Side-chain edits in a nanobody designed against a HicB family antitoxin

The target is a type II toxin-antitoxin system HicB family antitoxin from Chloroflexota.

Target sequence: MKLYNIRLNLEWDEASQTYSVTSPDVPEMFTFGRNLAEIQRNVQEAVELLLEVLDERGETRPVALQPFESTELMLPVPA

Starting nanobody, numbered sequentially rather than by an antibody scheme: QVQLVESGGGLVQAGGSLRLSCAASGITISNAIIGWYRQAPGKERELVAGIAVFIGATYYADSVKGRFTISRDNAKNTVYLQMNSLKPEDTAVYYCAALVLGPPRGYYWGQGTQVTVSS

Backbone model:
Amino acid sequence: MKLYNIRLNLEWDEASQTYSVTSPDVPEMFTFGRNLAEIQRNVQEAVELLLEVLDERGETRPVALQPFESTELMLPVPA
Amino acid sequence: QVQLVESGGGLVQAGGSLRLSCAASGITISNAIIGWYRQAPGKERELVAGIAVFIGATYYADSVKGRFTISRDNAKNTVYLQMNSLKPEDTAVYYCAALVLGPPRGYYWGQGTQVTVSS
């Protein structure tokens, strides 16, 4: 399975009742989500759009956005 | 064609204020996640503040919390960054960027505006 492995910083935003989502590995990424499933979906969509732009410009992908194959996963589970 | 135009940069003394504007054309900001980024010489570009206009969500980096405020004017299709209590370490080129998931789908950047804070 091909995966991207990026770190996410989550910060709760009281006004919108969502988490803001940023990444030290992908400084251009900024998105939001109410729960882990939304965060994962929105991050995937933002990353896909960023990669499309980088590819169109012929720019090198950040290391964290170069896919790797794995048979193991680390899955965060909400408490 | 999408265009983001930053303005409002300049030279200011430490402790002073500036207000940056990001005027958008070719997109409607209500469909966008808008971020202000900055890049100082020799440093990587960093996200400073952001707004998801549709849901009203905002984000601030720890280094600017309490000093910077992001806002929008939908009628002018413009996003603002009010920068108060400026410090020399805030000196950078400031860029606005828009992540647009609807038409026209894309990730768009402005040209940048210089902010210089003297001690």
């Amino acid at each position: 399975m091909k995966l991207y492995n990026i770190r996410l910083n989550l910060e709760w935003d009281e006004a919108s009742q969502t988490y803001s989502v940023t990444s030290p590995d992908v400084p251009e990424m900024f998105t939001f989500g109410r729960n882990l499933a939304e965060i994962q979906r929105n991050v995937q969509e933002a990353v896909e759009l960023l990669l499309e732009v980088l590819d169109e410009r012929g720019e090198t992908r950040p290391v964290a956005l170069q896919p790797f194959e794995s048979t193991e996963l680390m899955l965060p589970v909400p408490a | 064609q999408v265009q983001l135009v930053e303005s409002g940069g300049g030279l200011v003394q430490a402790g002073g204020s500036l207000r940056l504007s990001c005027a958008a054309s070719g997109i409607t900001i209500s469909n966008a996640i808008i971020g202000w980024y900055r890049q100082a010489p020799g440093k990587e570009r960093e996200l400073v503040a952001g707004i998801a206009v549709f849901i009203g969500a905002t984000y601030y980096a720890d280094s600017v919390k309490g000093r910077f405020t992001i806002s929008r004017d939908n009628a002018k299709n413009t996003v603002y960054l009010q920068m108060n209590s400026l410090k020399p370490e805030d000196t950078a080129v400031y860029y606005c960027a828009a992540l647009v998931l609807g038409p026209p789908r894309g990730y768009y950047w402005g040209q940048g505006t210089q902010v210089t804070v003297s001690s």

None of these binders has been made or assayed; all structures and binding effects are computed predictions.

The first variant carries Tyr59Asn/Leu99Thr. The binder's Tyr59, in CDR2, lies against target Ser20, Thr22 and Phe30, while Leu99, in CDR3, rests on the target's helical Ala46 and Leu49. Compared with the starting design, the variant shows essentially no change in predicted affinity. Asn59 hydrogen-bonds to target Glu11 and Ser20 and stays against Phe30, whereas Thr99 only grazes Leu49. The new polar contacts may offset the lost packing, and the starting sequence remains the working design.

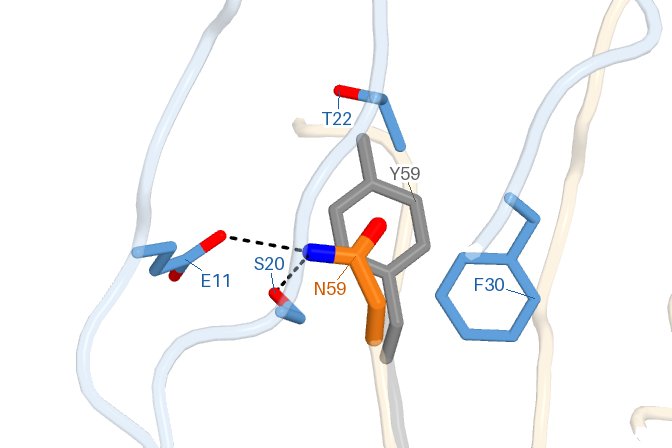
Tyr59Asn beside target Glu11, Ser20, Thr22 and Phe30, with the old side chain in gray, the new one in orange and target residues in blue. Here and below, any dashes link polar atoms that lie close in one sampled model; a bond that most other predictions lack is treated as absent in the text.

The next variant is Leu99Ile/Arg105Asp. Leu99 contacts the target helix as before, and Arg105, also in CDR3, lies along target Leu49 and forms a salt bridge with Glu52. The pair is predicted to make the nanobody bind worse and is dropped. Both new side chains make only marginal contact, and the salt bridge is gone. Placing a carboxylate near a helix bearing Glu45, Glu48 and Glu52 is a plausible cause, though the effect of Asp105 is not isolated.

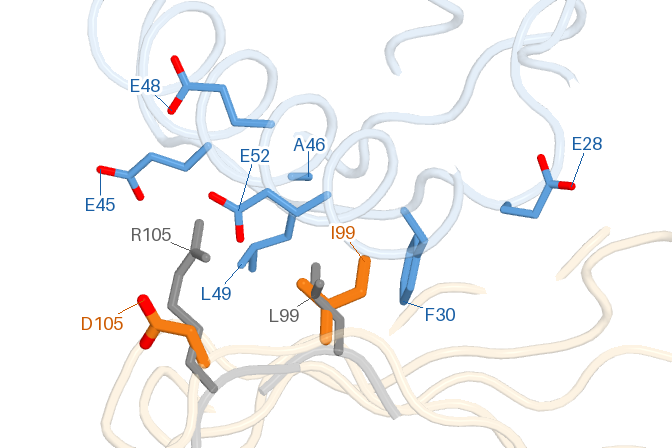
Leu99Ile/Arg105Asp with target Phe30, Ala46, Leu49 and Glu52.

Gly50Trp/Ala57Val/Val100Tyr enlarges residues at the margins of contact. In CDR2, Gly50 grazes target Phe30 and Ala57 lies near Asp13, Ser16 and Thr18; Val100 in CDR3 just reaches Leu49. Adding these edits should make binding weaker, and they are not kept. The variant yields no reliable model of the complex, so its contacts cannot be read. A tryptophan may not fit in the space left by a glycine, but any of the edits could be responsible.

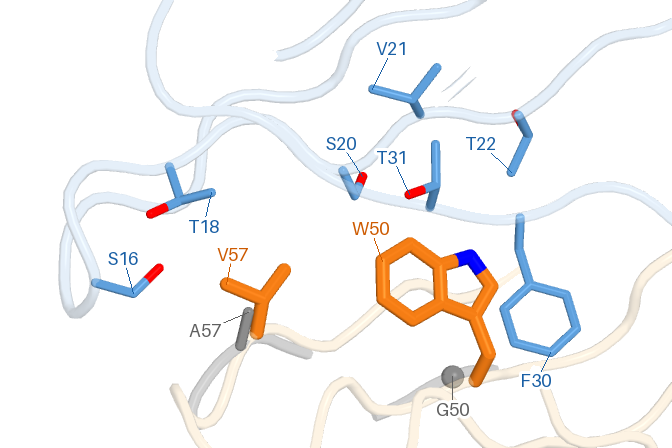
Ala57Val and Gly50Trp near target Ser16, Thr18, Ser20 and Phe30.

Thr58Asp/Arg105Leu changes a CDR2 threonine at the edge of target Asp13 and the arginine paired with target Glu52. Relative to the working design, the result is predicted to be a poorer binder and is discarded. Its position on the target is uncertain. Leucine cannot form the salt bridge, and Asp58 would bring a negative charge toward Asp13, so either edit may be unfavorable on this acidic surface.

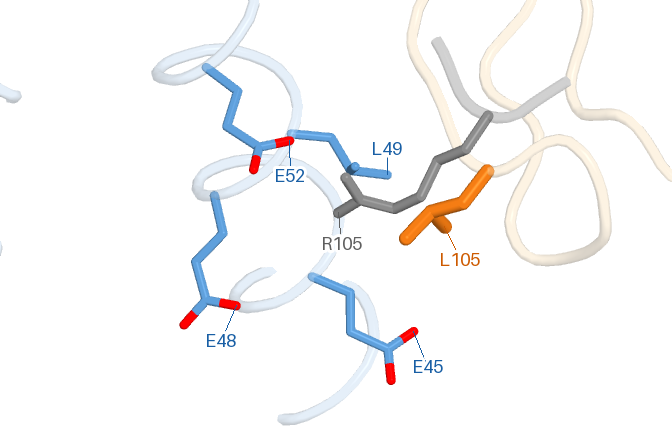
Arg105Leu beside target Glu45, Glu48, Leu49 and Glu52.

Leu101Trp replaces a CDR3 leucine that leans on target Glu45. This variant shows about the same predicted affinity as the working design, which is retained. Trp101 keeps the Glu45 contact and extends to Ala46. The site evidently has room for a large ring, but that added contact appears to be worth little.

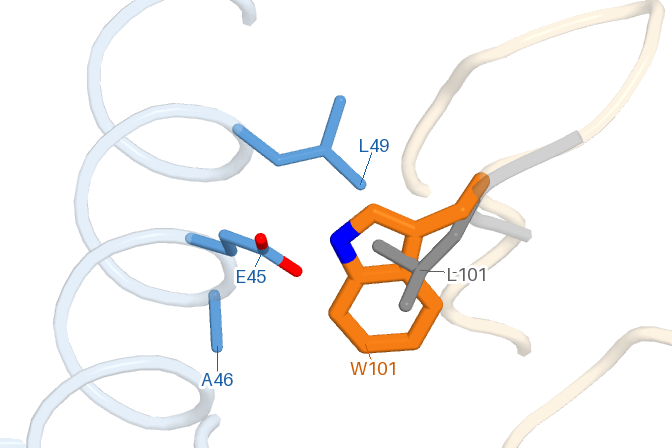
Leu101Trp with target Glu45, Ala46 and Leu49.

Ile33Phe/Tyr59Thr/Gly106Tyr alters all three CDRs. The binder's Ile33 covers target Phe30, Thr31 and Phe32, Tyr59 spans Ser20, Thr22 and Phe30, and Gly106 skims Leu49. The nanobody is expected to bind no differently with these edits, and they are not adopted. Phe33 meets the same residues as isoleucine, Thr59 retains only Phe30, and Tyr106 adds little. The binder's Tyr107 gains target Val53 but loses its hydrogen bond to the Glu28 backbone, while Ile55 leaves Phe32 and Trp109 leaves Glu28. The interface seems to rearrange without net benefit.

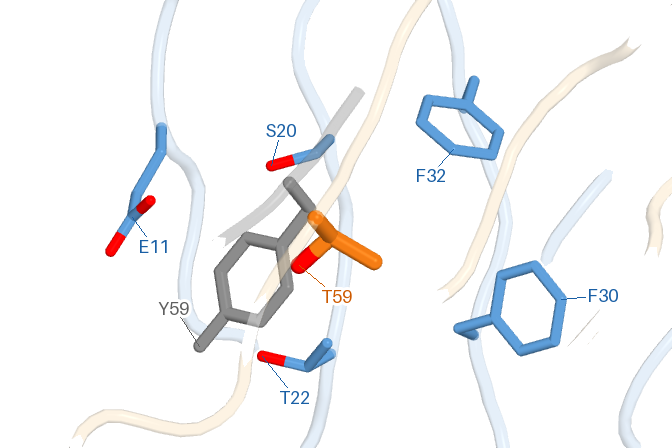
Tyr59Thr near target Ser20, Thr22, Phe30 and Phe32.

Ala52Leu/Ala57Asn/Tyr59Thr is confined to CDR2. Ala52 sits against target Phe32, Ala57 is close to Asp13, Ser16 and Thr18, and Tyr59 lies over Ser20, Thr22 and Phe30. These edits should weaken binding, so the working design stands. No dependable bound structure emerges to explain the loss. Thr59 is tolerated in the preceding variant, which casts suspicion on Leu52, Asn57 or the combination.

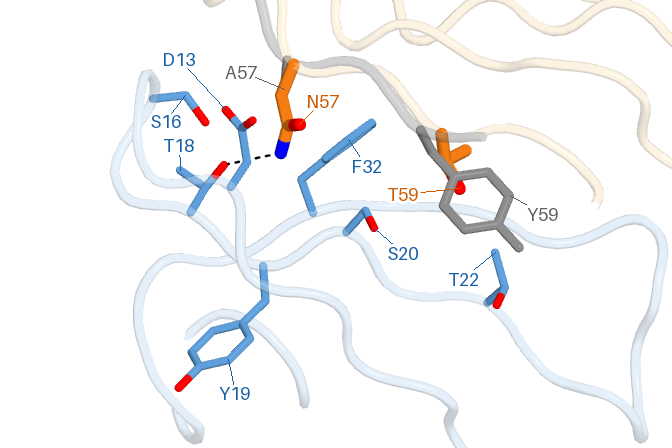
Ala57Asn and Tyr59Thr with target Asp13, Thr18, Ser20, Thr22 and Phe32.

Leu99Val shortens the CDR3 side chain that rests on target Ala46 and Leu49. It gives a binder predicted to be equivalent to the working design and is not carried forward. Val99 loses Ala46 and only brushes Leu49. Since this costs so little, leucine probably contributes modestly at this position.

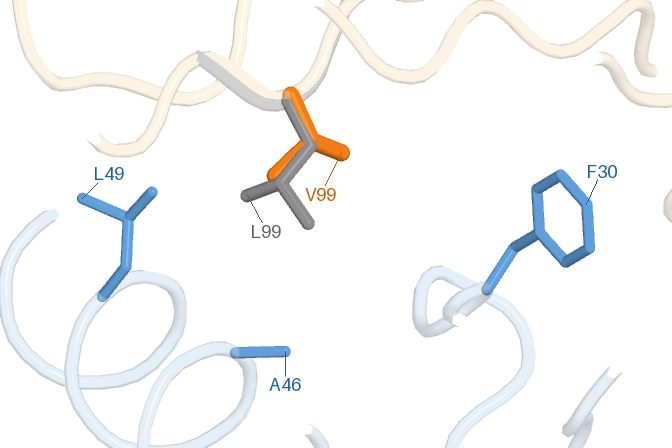
Leu99Val beside target Phe30, Ala46 and Leu49.

Ala57Leu/Leu99Ile/Gly106Arg changes the alanine near target Asp13, Ser16 and Thr18, the leucine on Ala46 and Leu49, and the glycine beside Leu49. Predicted affinity is about level with that of the working design, which stays in place. Leu57 now reaches target Asp13, Ser20, Phe30 and Phe32, Ile99 holds Ala46, and Arg106 forms a salt bridge with Glu56. The binder's Tyr59 and Tyr107 also pick up Glu11 and Val53, respectively. However, Ala52 leaves Phe32, Leu101 leaves Glu45, and Arg105 no longer pairs with Glu52. Gains and losses appear to cancel, with one salt bridge exchanged for another.

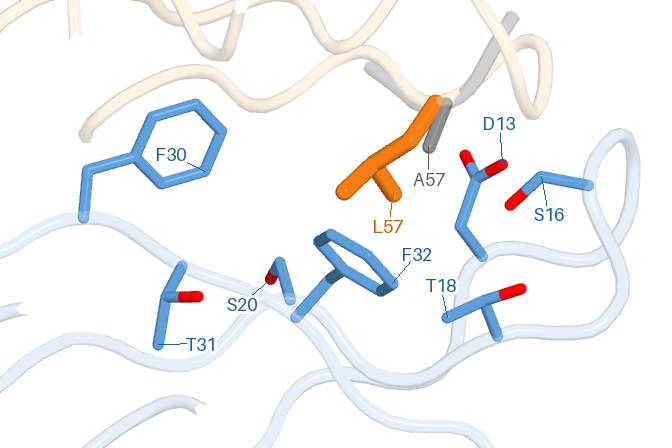
Ala57Leu among target Asp13, Ser20, Phe30 and Phe32.

The next variant carries Ile34Met/Leu101Tyr/Tyr107Leu. Ile34 in CDR1 has only slight contact with target Phe30, and Leu101 leans on Glu45. Tyr107 in CDR3 lies against target Glu28 and Leu50 and hydrogen-bonds to the Glu28 backbone. Together the edits are predicted to make the nanobody bind better, and this becomes the working design. Met34 remains peripheral, but Tyr101 spreads across Glu45, Ala46 and Leu49. Leu107 contacts Glu28 and Val53, and its backbone hydrogen-bonds to target Arg57. The binder's framework Tyr37 gains Phe30 and a hydrogen bond to the Pro27 backbone, Tyr59 shifts from Phe30 to Phe32, Ile55 loses Phe32, and Leu99 loses Ala46. Broader coverage of the helix may explain the gain, although no edit can be credited alone.

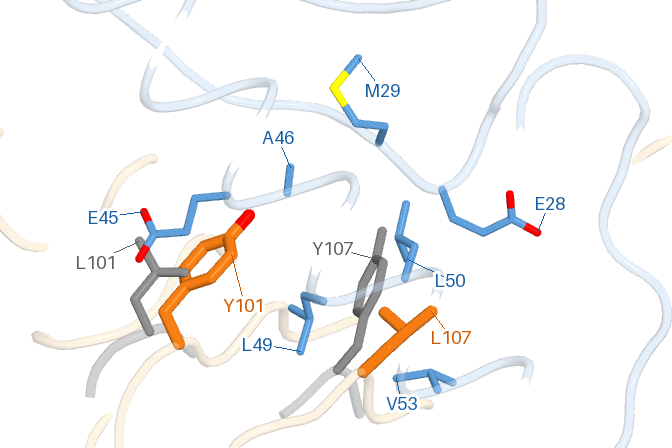
Tyr107Leu and Leu101Tyr with target Glu28, Glu45, Ala46, Leu49 and Val53.

Ile33Asn/Ala52Lys changes the binder residues over the target's phenylalanines: Ile33 covers Phe30, Thr31 and Phe32, and Ala52 touches Phe32. Adding this pair should make binding tighter, and it is carried into the working design. Asn33 stays against Phe30 and hydrogen-bonds to its backbone, Lys52 lies against Phe32, and the binder's Tyr37 loses its bond to Pro27. An amide suits an exposed backbone group, while lysine offers a flexible hydrocarbon stem to the ring and a positive charge to an acidic target. Either feature could account for the gain.

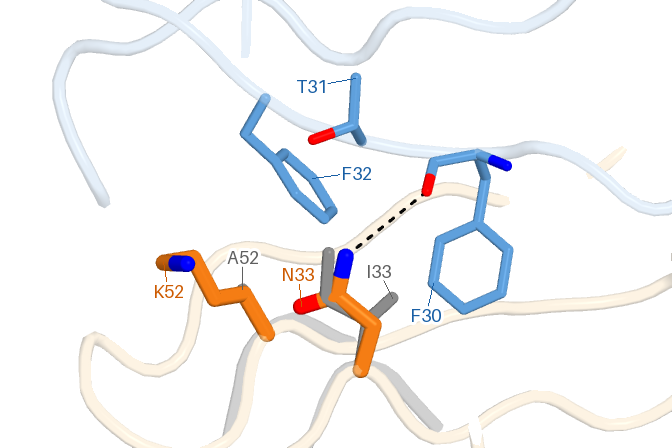
Ile33Asn/Ala52Lys over target Phe30, Thr31 and Phe32.

Gly35Tyr/Ala57Ile/Thr58Ser comes next. In the working design, Gly35 of CDR1 grazes target Phe30, Ala57 now rests on Phe32, and Thr58 lies at the fringe of Asp13, Ser20 and Phe32. The edits make a far poorer predicted binder and are rejected. No credible complex is obtained. Position 35 normally belongs to a strand of the nanobody's binding face, where a ring in place of glycine could obstruct Phe30, though the other edits may contribute.

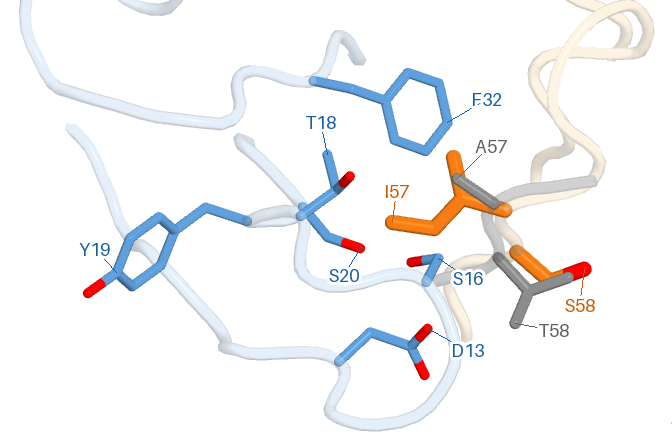
Ala57Ile and Thr58Ser near target Asp13, Thr18, Ser20 and Phe32.

Gly35Gln/Thr58Val/Tyr59Phe changes the same glycine and threonine, together with the tyrosine now lying on target Ser20, Thr22 and Phe32. The variant shows a large loss of predicted affinity and is set aside. Again the bound arrangement is unresolved. The edits at 58 and 59 each only replace or remove a hydroxyl, and both large losses involve a side chain added at 35. This suggests that Phe30 needs the space glycine leaves, although both variants also change Thr58.

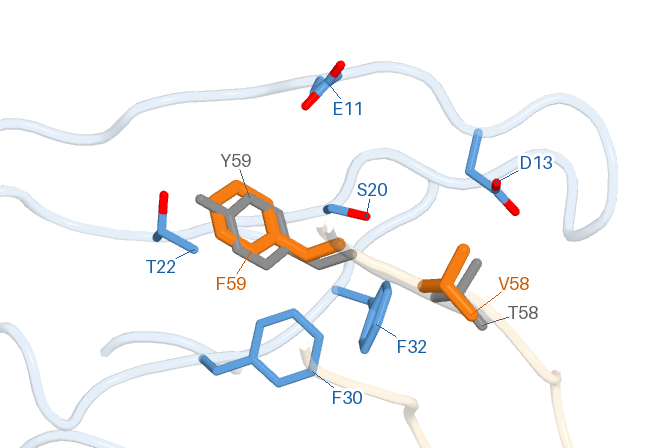
Tyr59Phe and Thr58Val with target Asp13, Ser20, Thr22 and Phe32.

Leu99Trp enlarges the CDR3 residue that now sits between target Phe30 and Leu49. This edit is predicted to improve binding and joins the working design. Trp99 reaches Glu28, Met29 and Phe30 in the target loop as well as Ala46 and Leu50 in the helix. The binder's Arg105 loses some packing against Glu52, and Leu107 loses Val53 and its hydrogen bond to Arg57. The indole probably outweighs these losses by filling a largely nonpolar groove that leucine, isoleucine, valine and threonine reach only in part.

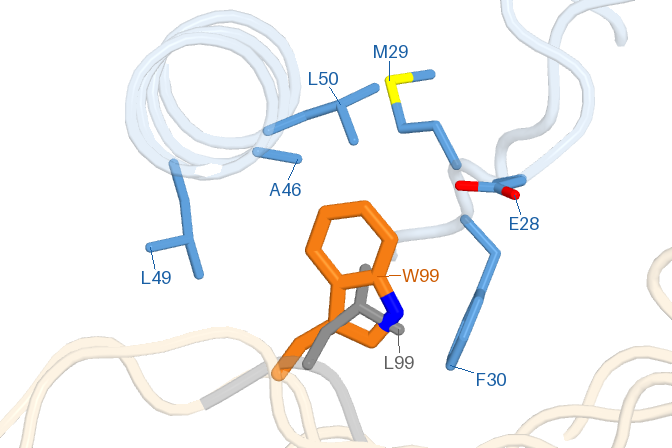
Leu99Trp among target Glu28, Met29, Phe30, Ala46, Leu49 and Leu50.

Thr58Trp replaces a CDR2 residue in glancing contact with target Ser20 and Phe32. It should make no appreciable difference to binding and is not kept. Trp58 settles against target Ala15, at the rim of the site, where a large ring probably buries little surface.

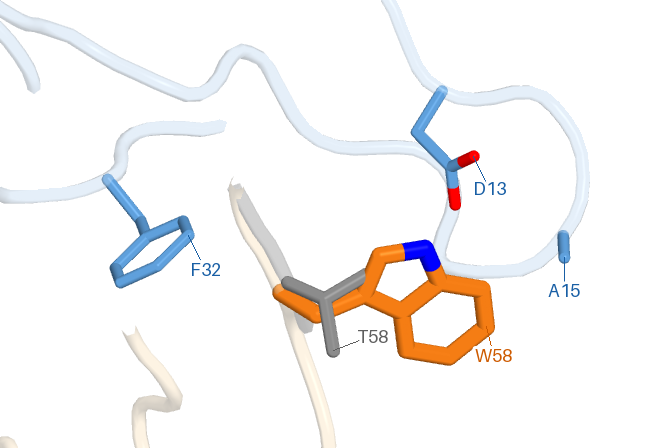
Thr58Trp near target Asp13, Ala15 and Phe32.

Leu107Tyr restores the original residue where leucine now only skims target Leu49, Leu50 and Val53. The reversion gives an equivalent predicted binder, so Leu107 stays. Tyr107 lies against all of these residues and Glu28, to which it also hydrogen-bonds. The extra contacts do not explain the unchanged outcome, and leucine is evidently not essential in this background.

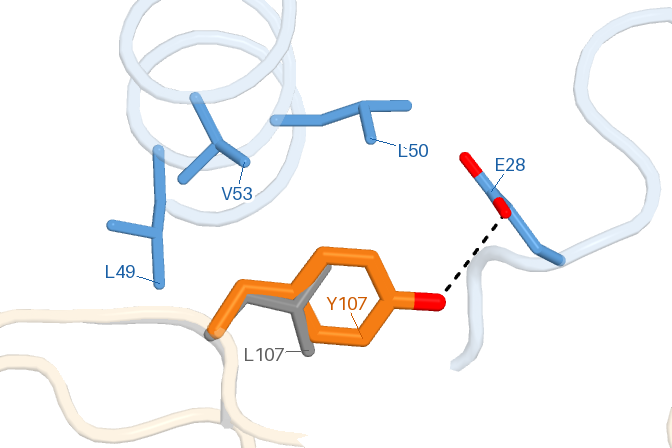
Leu107Tyr with target Glu28, Leu49, Leu50 and Val53.

The best design overall carries Ile33Asn/Ile34Met/Ala52Lys/Leu99Trp/Leu101Tyr/Tyr107Leu. It is predicted to bind far better than the starting nanobody, and its interface is modelled with confidence.

Final sequence: QVQLVESGGGLVQAGGSLRLSCAASGITISNANMGWYRQAPGKERELVAGIKVFIGATYYADSVKGRFTISRDNAKNTVYLQMNSLKPEDTAVYYCAAWVYGPPRGLYWGQGTQVTVSS

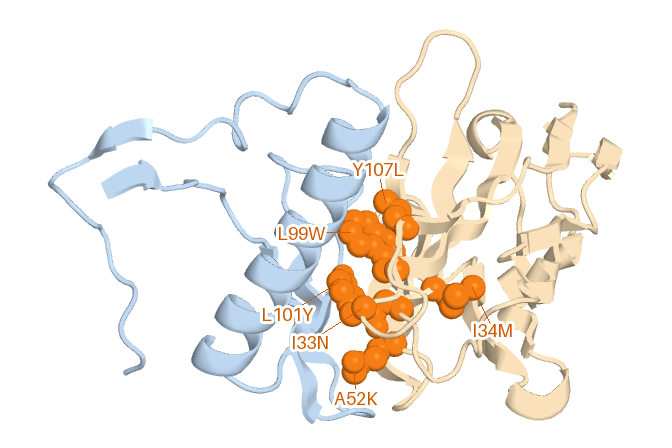
The whole final complex, with the target in pale blue, the binder in pale orange and side chains that differ from the start as orange spheres.

The predictions favor a binder that fills the groove between the target's Glu28 to Phe30 loop and its Ala46 to Leu50 helix. Tryptophan at binder position 99 does this and is the only edit shown to help on its own. Tyr101 covers the adjoining helix, although tryptophan there alone brings no gain. Target Phe30 is met by Asn33 and framework Leu47, and Phe32 by Lys52, Ala57 and Tyr59, with the asparagine and lysine favored as a pair. Target Glu28 is held by framework Tyr37, Arg45 and Trp109.

Positive side chains suit the acidic border, where binder Arg45, Lys65 and Arg105 pair with target Glu28, Glu11 and Glu52, respectively. Binder Asp62 remains near Glu11, a like-charge contact that no variant tests. Position 107 accepts leucine or tyrosine, and added bulk at 58 brings no predicted benefit. The predictions argue against replacing Arg105, adding acidic residues near the target's carboxylates, or enlarging Gly35 or Gly50 beside Phe30, though each of these cautions rests on variants with several edits.